# Editing a minibinder against an ArsR family regulator

Our target is a DNA-binding transcriptional regulator of the ArsR family: MAMISPDVDHEDDARSPDDAALTAPTAALFRALGDPGRLTMLRHLFTGEHAVRELTDHLGLAQSTVSAHLACLRDCGLVTVRQRGRSSIYSIADPGRLATLVGAAEDLLRGGSDPAACGHLAGDGR

We start from this 63-residue minibinder: SEAERYKDMLERNYDKPVRKYLEAVKENGPDPKKEKYMKKMEKNYKKQLKKVEKEIEEEEAAQ

Predicted structure:
């Protein structure tokens, strides 16, 4: 712990040649994105920030559900939160990078990728 | 570029909810809660669109 410095000039994790060190965090990121509720929430945040109440009212979901989704996205670094009075306001941390990631995934789908290979979600709920 | 990707995502995530709401209005009439949300989304969208278009112009000028 003491030997792990939060040195912003030391970007080993961002530029590491050791792809194995990034496998678990990258998989966790994709699991966070792989939930339809969390992905829907991210899509609502692309147009701008929202308070939790705005999302719950619009989506018709319980506040605890929305808060849990947003906490998961925050833990993965995909969204940030700030307080405005008694409201928690969420926004996408890096809209350009997230849009690039999501857009590339959509390009794969349009390129004739077989969504049935990802259909373990669809097979479960259908 | 990232800014161009963001502009595309911004536009699509605005246009699709707008079309879906307009279809719902045809079937069920206007919904005041959804109307309020859609107006905020439009305001946010216009603000973010101006910002990202400025970023794209700056990128093109730097080429």
């Amino acid at each position: 712990m003491a030997m792990i410095s939060p040195d912003v000039d030391h970007e080993d994790d961002a530029r590491s040649p050791d792809d194995a060190a990034l496998t678990a965090p990258t998989a966790a990121l994709f699991r966070a994105l792989g939930d339809p509720g969390r992905l829907t929430m991210l899509r609502h945040l692309f147009t701008g920030e929202h308070a939790v109440r705005e999302l719950t009212d619009h989506l018709g979901l319980a506040q605890s559900t929305v808060s849990a989704h947003l906490a998961c996205l925050r833990d993965c670094g995909l969204v940030t939160v700030r307080q405005r009075g008694r409201s928690s306001i969420y926004s996408i941390a890096d809209p350009g990078r997230l849009a690039t990631l999501v857009g590339a995934a959509e390009d794969l789908l349009r390129g004739g990728s077989d969504p049935a290979a990802c259909g373990h979600l669809a097979g479960d709920g259908r | 570029s990232e800014a161009e990707r963001y502009k595309d995502m911004l536009e699509r995530n605005y246009d699709k909810p707008v079309r879906k709401y307009l279809e719902a209005v045809k079937e069920n009439g206007p919904d005041p809660k959804k109307e309020k949300y859609m107006k905020k989304m439009e305001k946010n969208y216009k603000k973010q669109l101006k910002k990202v278009e400025k970023e794209i112009e700056e990128e093109e000028a730097a080429q």

The site is mostly helical. The binder's first helix lies across target Phe46 and Ala99, with target Arg43, Glu106 and Asp107 nearby. Its second helix meets target His50, Glu54 and His58. Nothing here is measured: every structure and every outcome is a computed prediction.

## Round 1: aspartate in place of Glu2, glutamate in place of Lys20

Binder Glu2 forms a salt bridge with target Arg97 but sits near the like-charged Asp94. Binder Lys20, also on the first helix, has no steady partner.

Predicted affinity rises, and both edits enter the running best. Asp2 trades the salt bridge for a hydrogen bond to target Thr100 and avoids Asp94, while Glu20 makes no lasting contact. Reduced repulsion may help, but we cannot separate the edits.

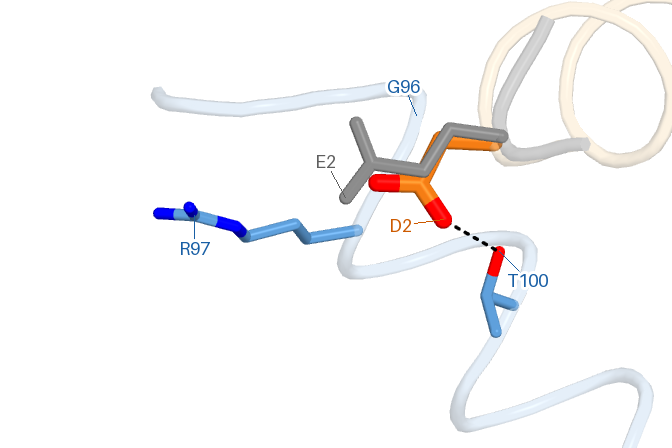
Aspartate in place of Glu2 beside target Gly96, Arg97 and Thr100, with the old side chain gray, the new one orange and target residues blue. The close-ups each come from a single predicted structure, whose polar contacts are dashed; the discussion ignores those that don't recur across predictions.

## Round 2: phenylalanine in place of Met9, histidine in place of Tyr37

Binder Met9 nestles against target Phe46, Ala99 and Val102. On the second helix, Tyr37 hydrogen-bonds to target His50 and touches Glu54 and His58.

Predicted binding is far weaker. The binder cannot be placed reliably, leaving no contacts to read. A rigid ring may crowd the space that flexible methionine fills, though either edit could be responsible.

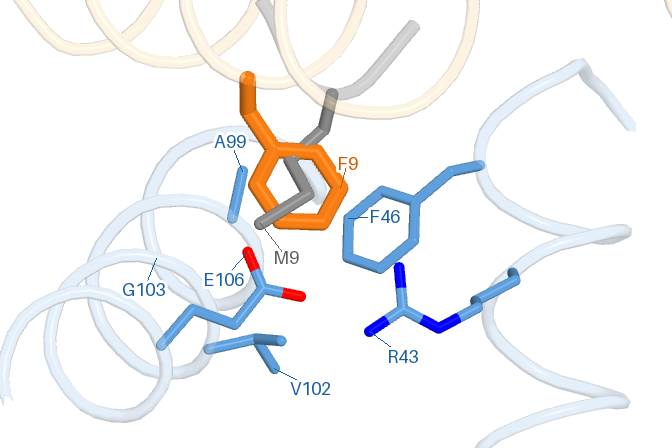
Phenylalanine in place of Met9, near target Phe46, Ala99 and Val102.

## Round 3: methionine in place of Arg5, isoleucine in place of Tyr37

Binder Arg5 runs along target Ala99, Thr100 and Gly103 to a salt bridge with Asp107. Tyr37 still bonds to target His50.

The pair is computed to be unfavorable. Met5 retains only Ala99 and Thr100, and Ile37 touches target Asp57 and His58, leaving His50. Either lost polar interaction might matter.

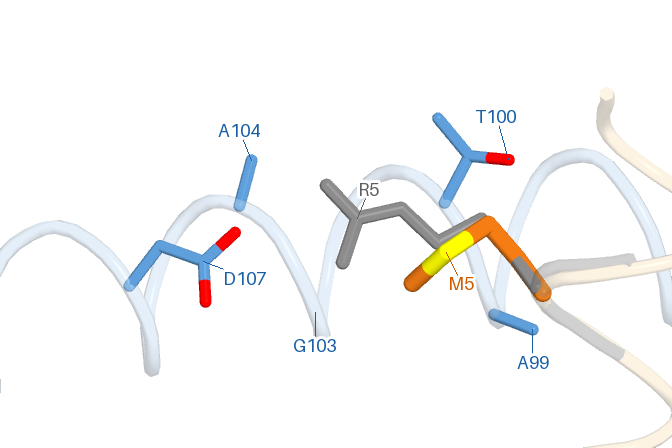
Methionine in place of Arg5, near target Ala99, Thr100 and Asp107.

## Round 4: isoleucine in place of Arg5

Now Arg5, the partner of target Asp107, changes alone.

Predicted affinity falls. Ile5 touches target Ala99 and Thr100 but misses Gly103 and Asp107, suggesting that hydrophobic contact cannot replace arginine's reach and charge.

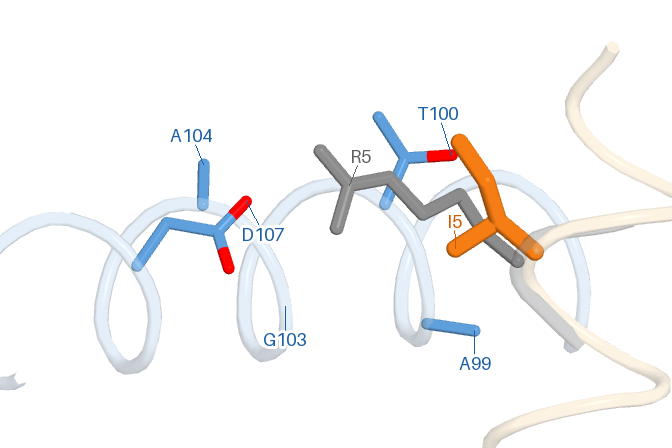
Isoleucine in place of Arg5, with target Ala99, Thr100, Gly103 and Asp107.

## Round 5: isoleucine in place of Tyr6

Binder Tyr6 rests against target Phe46 and Pro95 and hydrogen-bonds to the Phe46 backbone.

Predicted affinity decreases sharply, and no dependable arrangement of the complex emerges. Isoleucine has neither ring nor hydroxyl, so the edit probably removes an anchor.

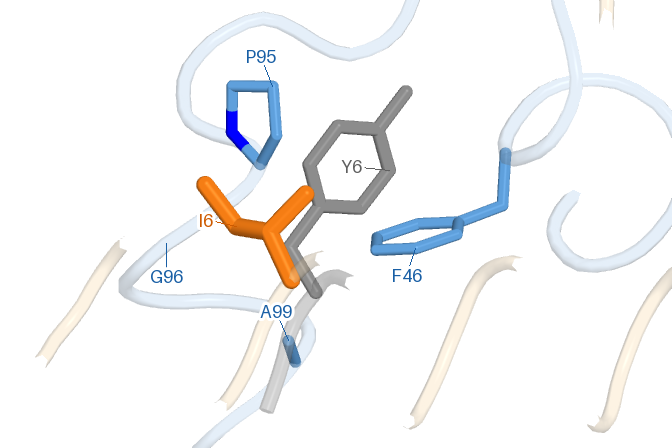
Isoleucine in place of Tyr6, beside target Phe46 and Pro95.

## Round 6: isoleucine in place of Tyr6, phenylalanine in place of Met9

Both original binder residues touch target Phe46.

The combination is predicted to be strongly deleterious, and the binder's position is again uncertain. Losing Tyr6 could suffice to explain this, and Phe9 offers no rescue.

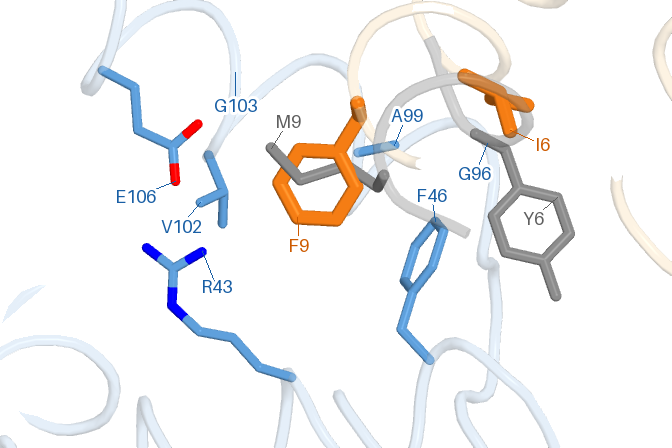
Isoleucine in place of Tyr6 and phenylalanine in place of Met9, around target Phe46, Ala99 and Val102.

## Round 7: glutamate in place of Tyr14

Binder Tyr14 only grazes target Thr47.

Predicted binding is weaker. Glu14 finds no steady partner, and contacts shift elsewhere: some form, but binder Leu10 leaves target Thr47 and binder Asn13 leaves target Arg43. Perhaps the tyrosine helps seat the first helix.

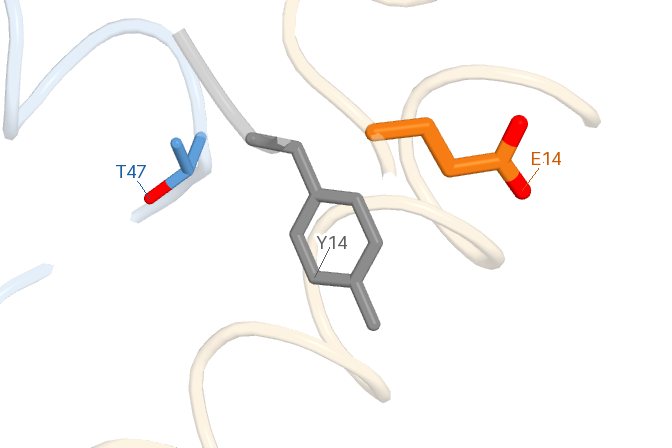
Glutamate in place of Tyr14, near target Thr47.

## Round 8: tyrosine in place of Asn13

Binder Asn13 lies against target Arg43.

Predicted affinity decreases. Yet Tyr13 keeps Arg43, adds target Phe46 and hydrogen-bonds to target Glu106. These contacts do not explain the result.

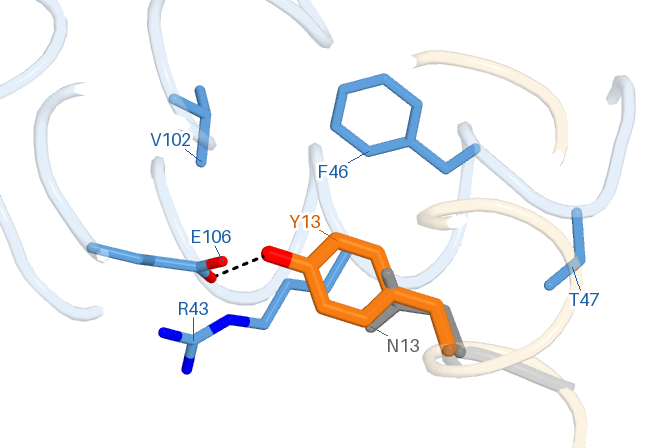
Tyrosine in place of Asn13, among target Arg43, Phe46 and Glu106.

## Round 9: tyrosines in place of Arg5 and Arg12

These binder arginines form salt bridges with target Asp107 and Glu106, respectively, although Arg12 also sits near the positive target Arg43.

Together the edits are predicted to be deleterious. Tyr5 preserves the packing and hydrogen-bonds to Asp107, while Tyr12 merely brushes Arg43. Both salt bridges are gone, so this acidic stretch likely prefers positive partners.

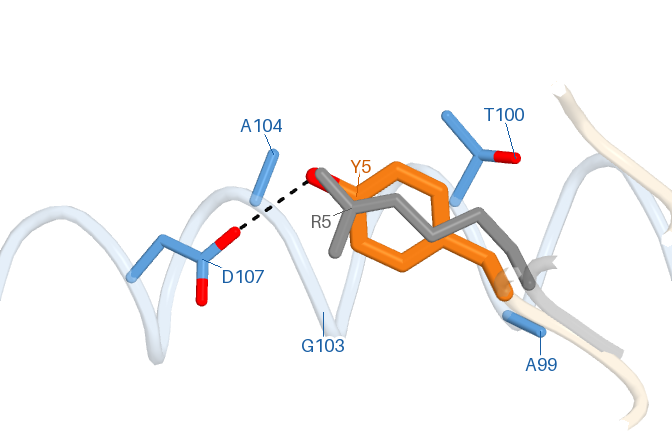
Tyrosine in place of Arg5, alongside target Ala99, Thr100, Gly103 and Asp107.

## Round 10: glutamate in place of Asp2, phenylalanine in place of Tyr37

Binder Asp2 hydrogen-bonds to target Thr100, and Tyr37 to target His50.

The pair is predicted to be about neutral, so the running best remains that of round 1. Glu2 recovers its bridge to target Arg97 along with its proximity to Asp94. Phe37 keeps the ring contacts, hinting that the hydroxyl is dispensable, unless the edits offset each other.

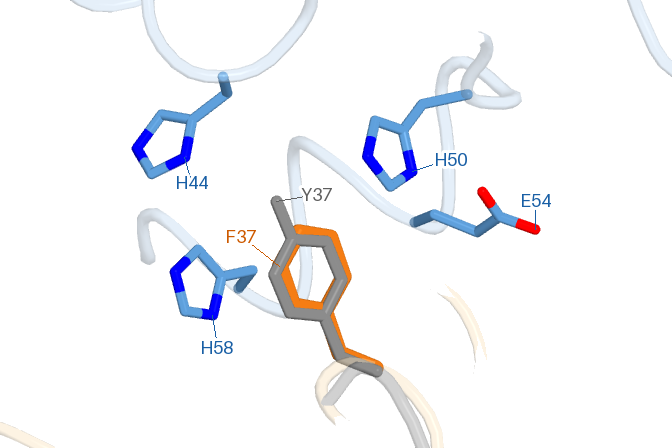
Phenylalanine in place of Tyr37, facing target His50, Glu54 and His58.

## Round 11: serine in place of Asn13, phenylalanine in place of Tyr37

Binder Asn13 touches target Arg43, while Tyr37 meets target His50, Glu54 and His58.

Predicted binding is stronger, and we carry both edits forward. Phe37 holds the same neighbors without the hydrogen bond, and Ser13 lightly contacts target Arg43, Phe46 and Thr47. Given round 8, a small residue may fit position 13 better, but neither edit is tested alone.

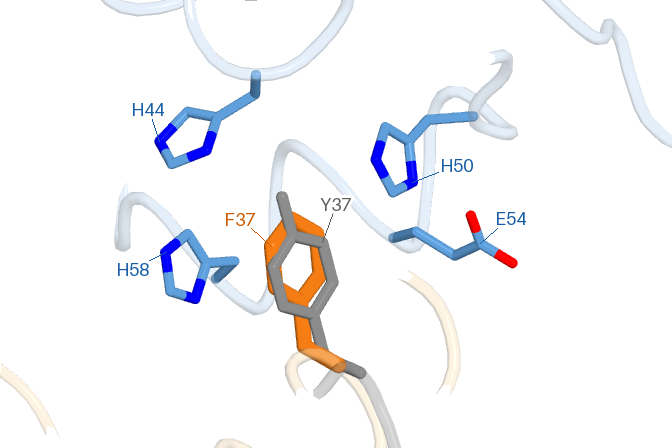
Phenylalanine in place of Tyr37, with target His44, His50, Glu54 and His58.

## Round 12: valine in place of Leu10, histidine in place of Tyr45

Both binder residues meet target Thr47, Leu10 through packing and Tyr45 through a hydrogen bond between backbones.

Predicted affinity falls steeply. His45 keeps that bond, but Val10 loses Thr47 and only skims target Phe46, whose backbone bond to binder Tyr6 disappears. The shorter valine may unsettle that anchor, though histidine could contribute.

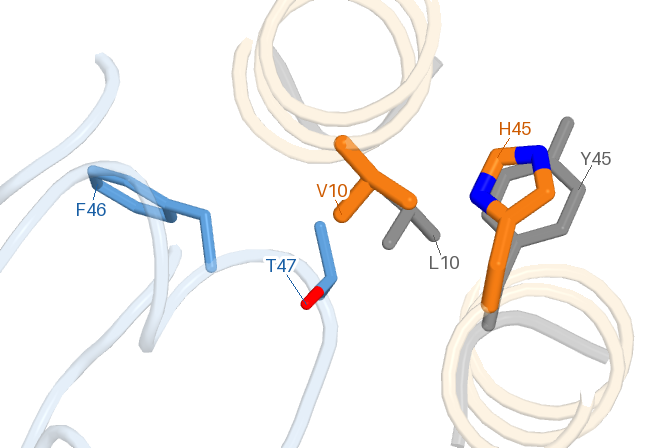
Valine in place of Leu10 and histidine in place of Tyr45, near target Phe46 and Thr47.

## Round 13: serine in place of Phe37, isoleucine in place of Met41

On the binder's second helix, Phe37 covers target His50, Glu54 and His58, and Met41 touches target Thr47.

The result is computed to be highly unfavorable. Ser37 scarcely reaches His58, and Ile41 contacts His58 instead of Thr47. Binder Lys34 and Asn44 also lose contacts, suggesting that the two edits loosen this helix's hold.

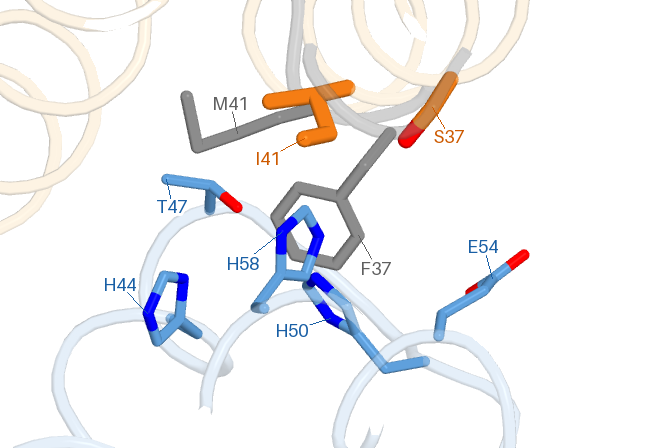
Serine in place of Phe37 and isoleucine in place of Met41, with target Thr47, His50, Glu54 and His58.

## Round 14: phenylalanine in place of Lys16

Binder Lys16, on the first helix, has no regular contact with the target.

Predicted binding weakens. Phe16 finds no partner either, and the contacts offer no clear explanation.

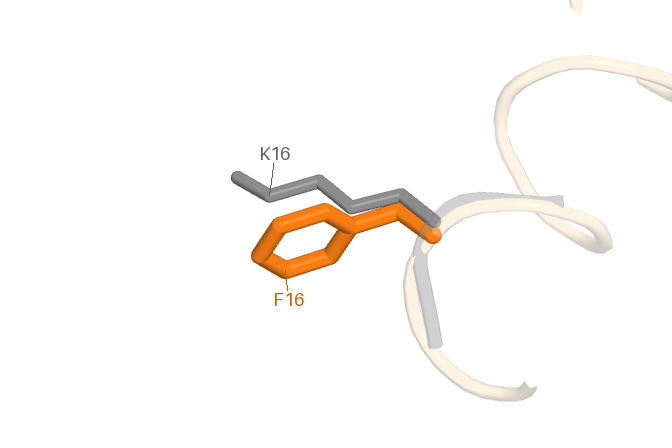
Phenylalanine in place of Lys16, with no target residue close enough to draw.

## Round 15: glycine in place of Pro17

Binder Pro17 sits within the first helix, just reaching target His44.

Predicted affinity increases, and Gly17 joins the running best. It makes only glancing contact with target Arg43, but binder Glu20, from round 1, now forms a salt bridge there. Binder Lys16 also meets Arg43 despite their like charges, while binder Arg12 is no longer close to it. Removing proline's constraint may let the helix settle differently, outweighing lost hydrogen bonds from binder Lys34 and Tyr45.

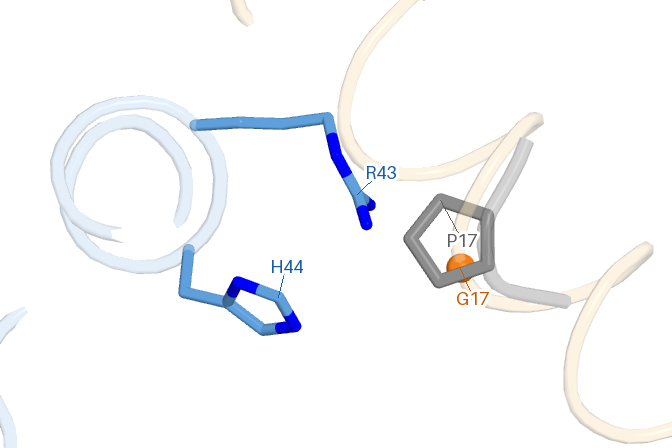
Glycine in place of Pro17, near target Arg43 and His44.

## Round 16: glutamate in place of Met41

Binder Met41 leans on target Thr47.

Predicted affinity is essentially unchanged, and methionine stays. Glu41 keeps Thr47 and hydrogen-bonds to target His50, while binder Lys40 loses its packing against target Glu54. Gains and losses may cancel.

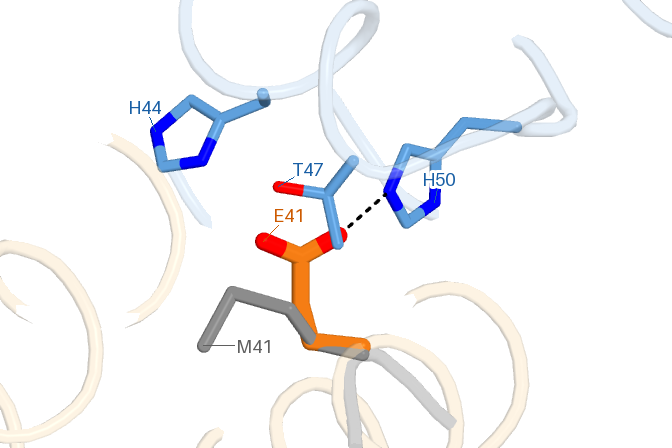
Glutamate in place of Met41, beside target His44, Thr47 and His50.

## What this target wants from a binder

The overall best comes from round 15 and carries Asp2, Ser13, Gly17, Glu20 and Phe37. Its interface is modelled confidently, and its predicted binding is far stronger than at the start.

Here is its sequence: SDAERYKDMLERSYDKGVREYLEAVKENGPDPKKEKFMKKMEKNYKKQLKKVEKEIEEEEAAQ

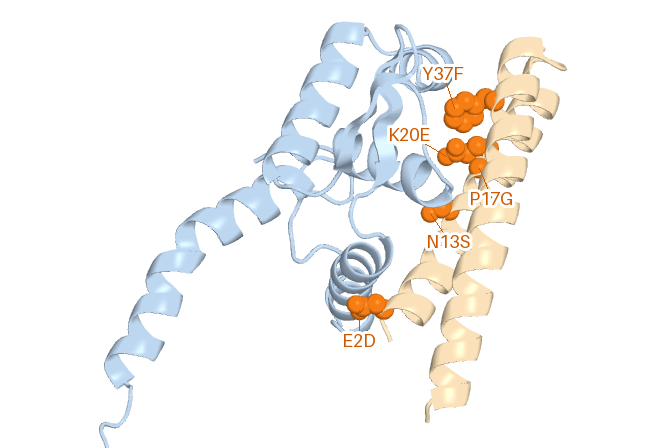
The whole final complex, with the target pale blue, the binder pale orange and side chains that differ from the start as orange spheres.

On the binder's first helix, the predictions favor Tyr6, with its ring and hydrogen bond at target Phe46, beside the aliphatic Met9 and Leu10. Around them, they favor complementary charges: Arg5, Arg12 and Glu20 facing target Asp107, Glu106 and Arg43, respectively. Small residues appear to suit positions 13 and 17. On the second helix, they favor an aromatic ring at 37 against the target's histidines, while 41 accepts methionine or glutamate.

They argue against removing the rings at 6 and 37, neutralizing Arg5 or adding bulk at 13. Caution at 9, 10, 12 and 37 rests on paired edits only. Finally, they favor keeping binder Tyr14 and Lys16: even with little direct contact, the replacement tried at each weakens predicted binding.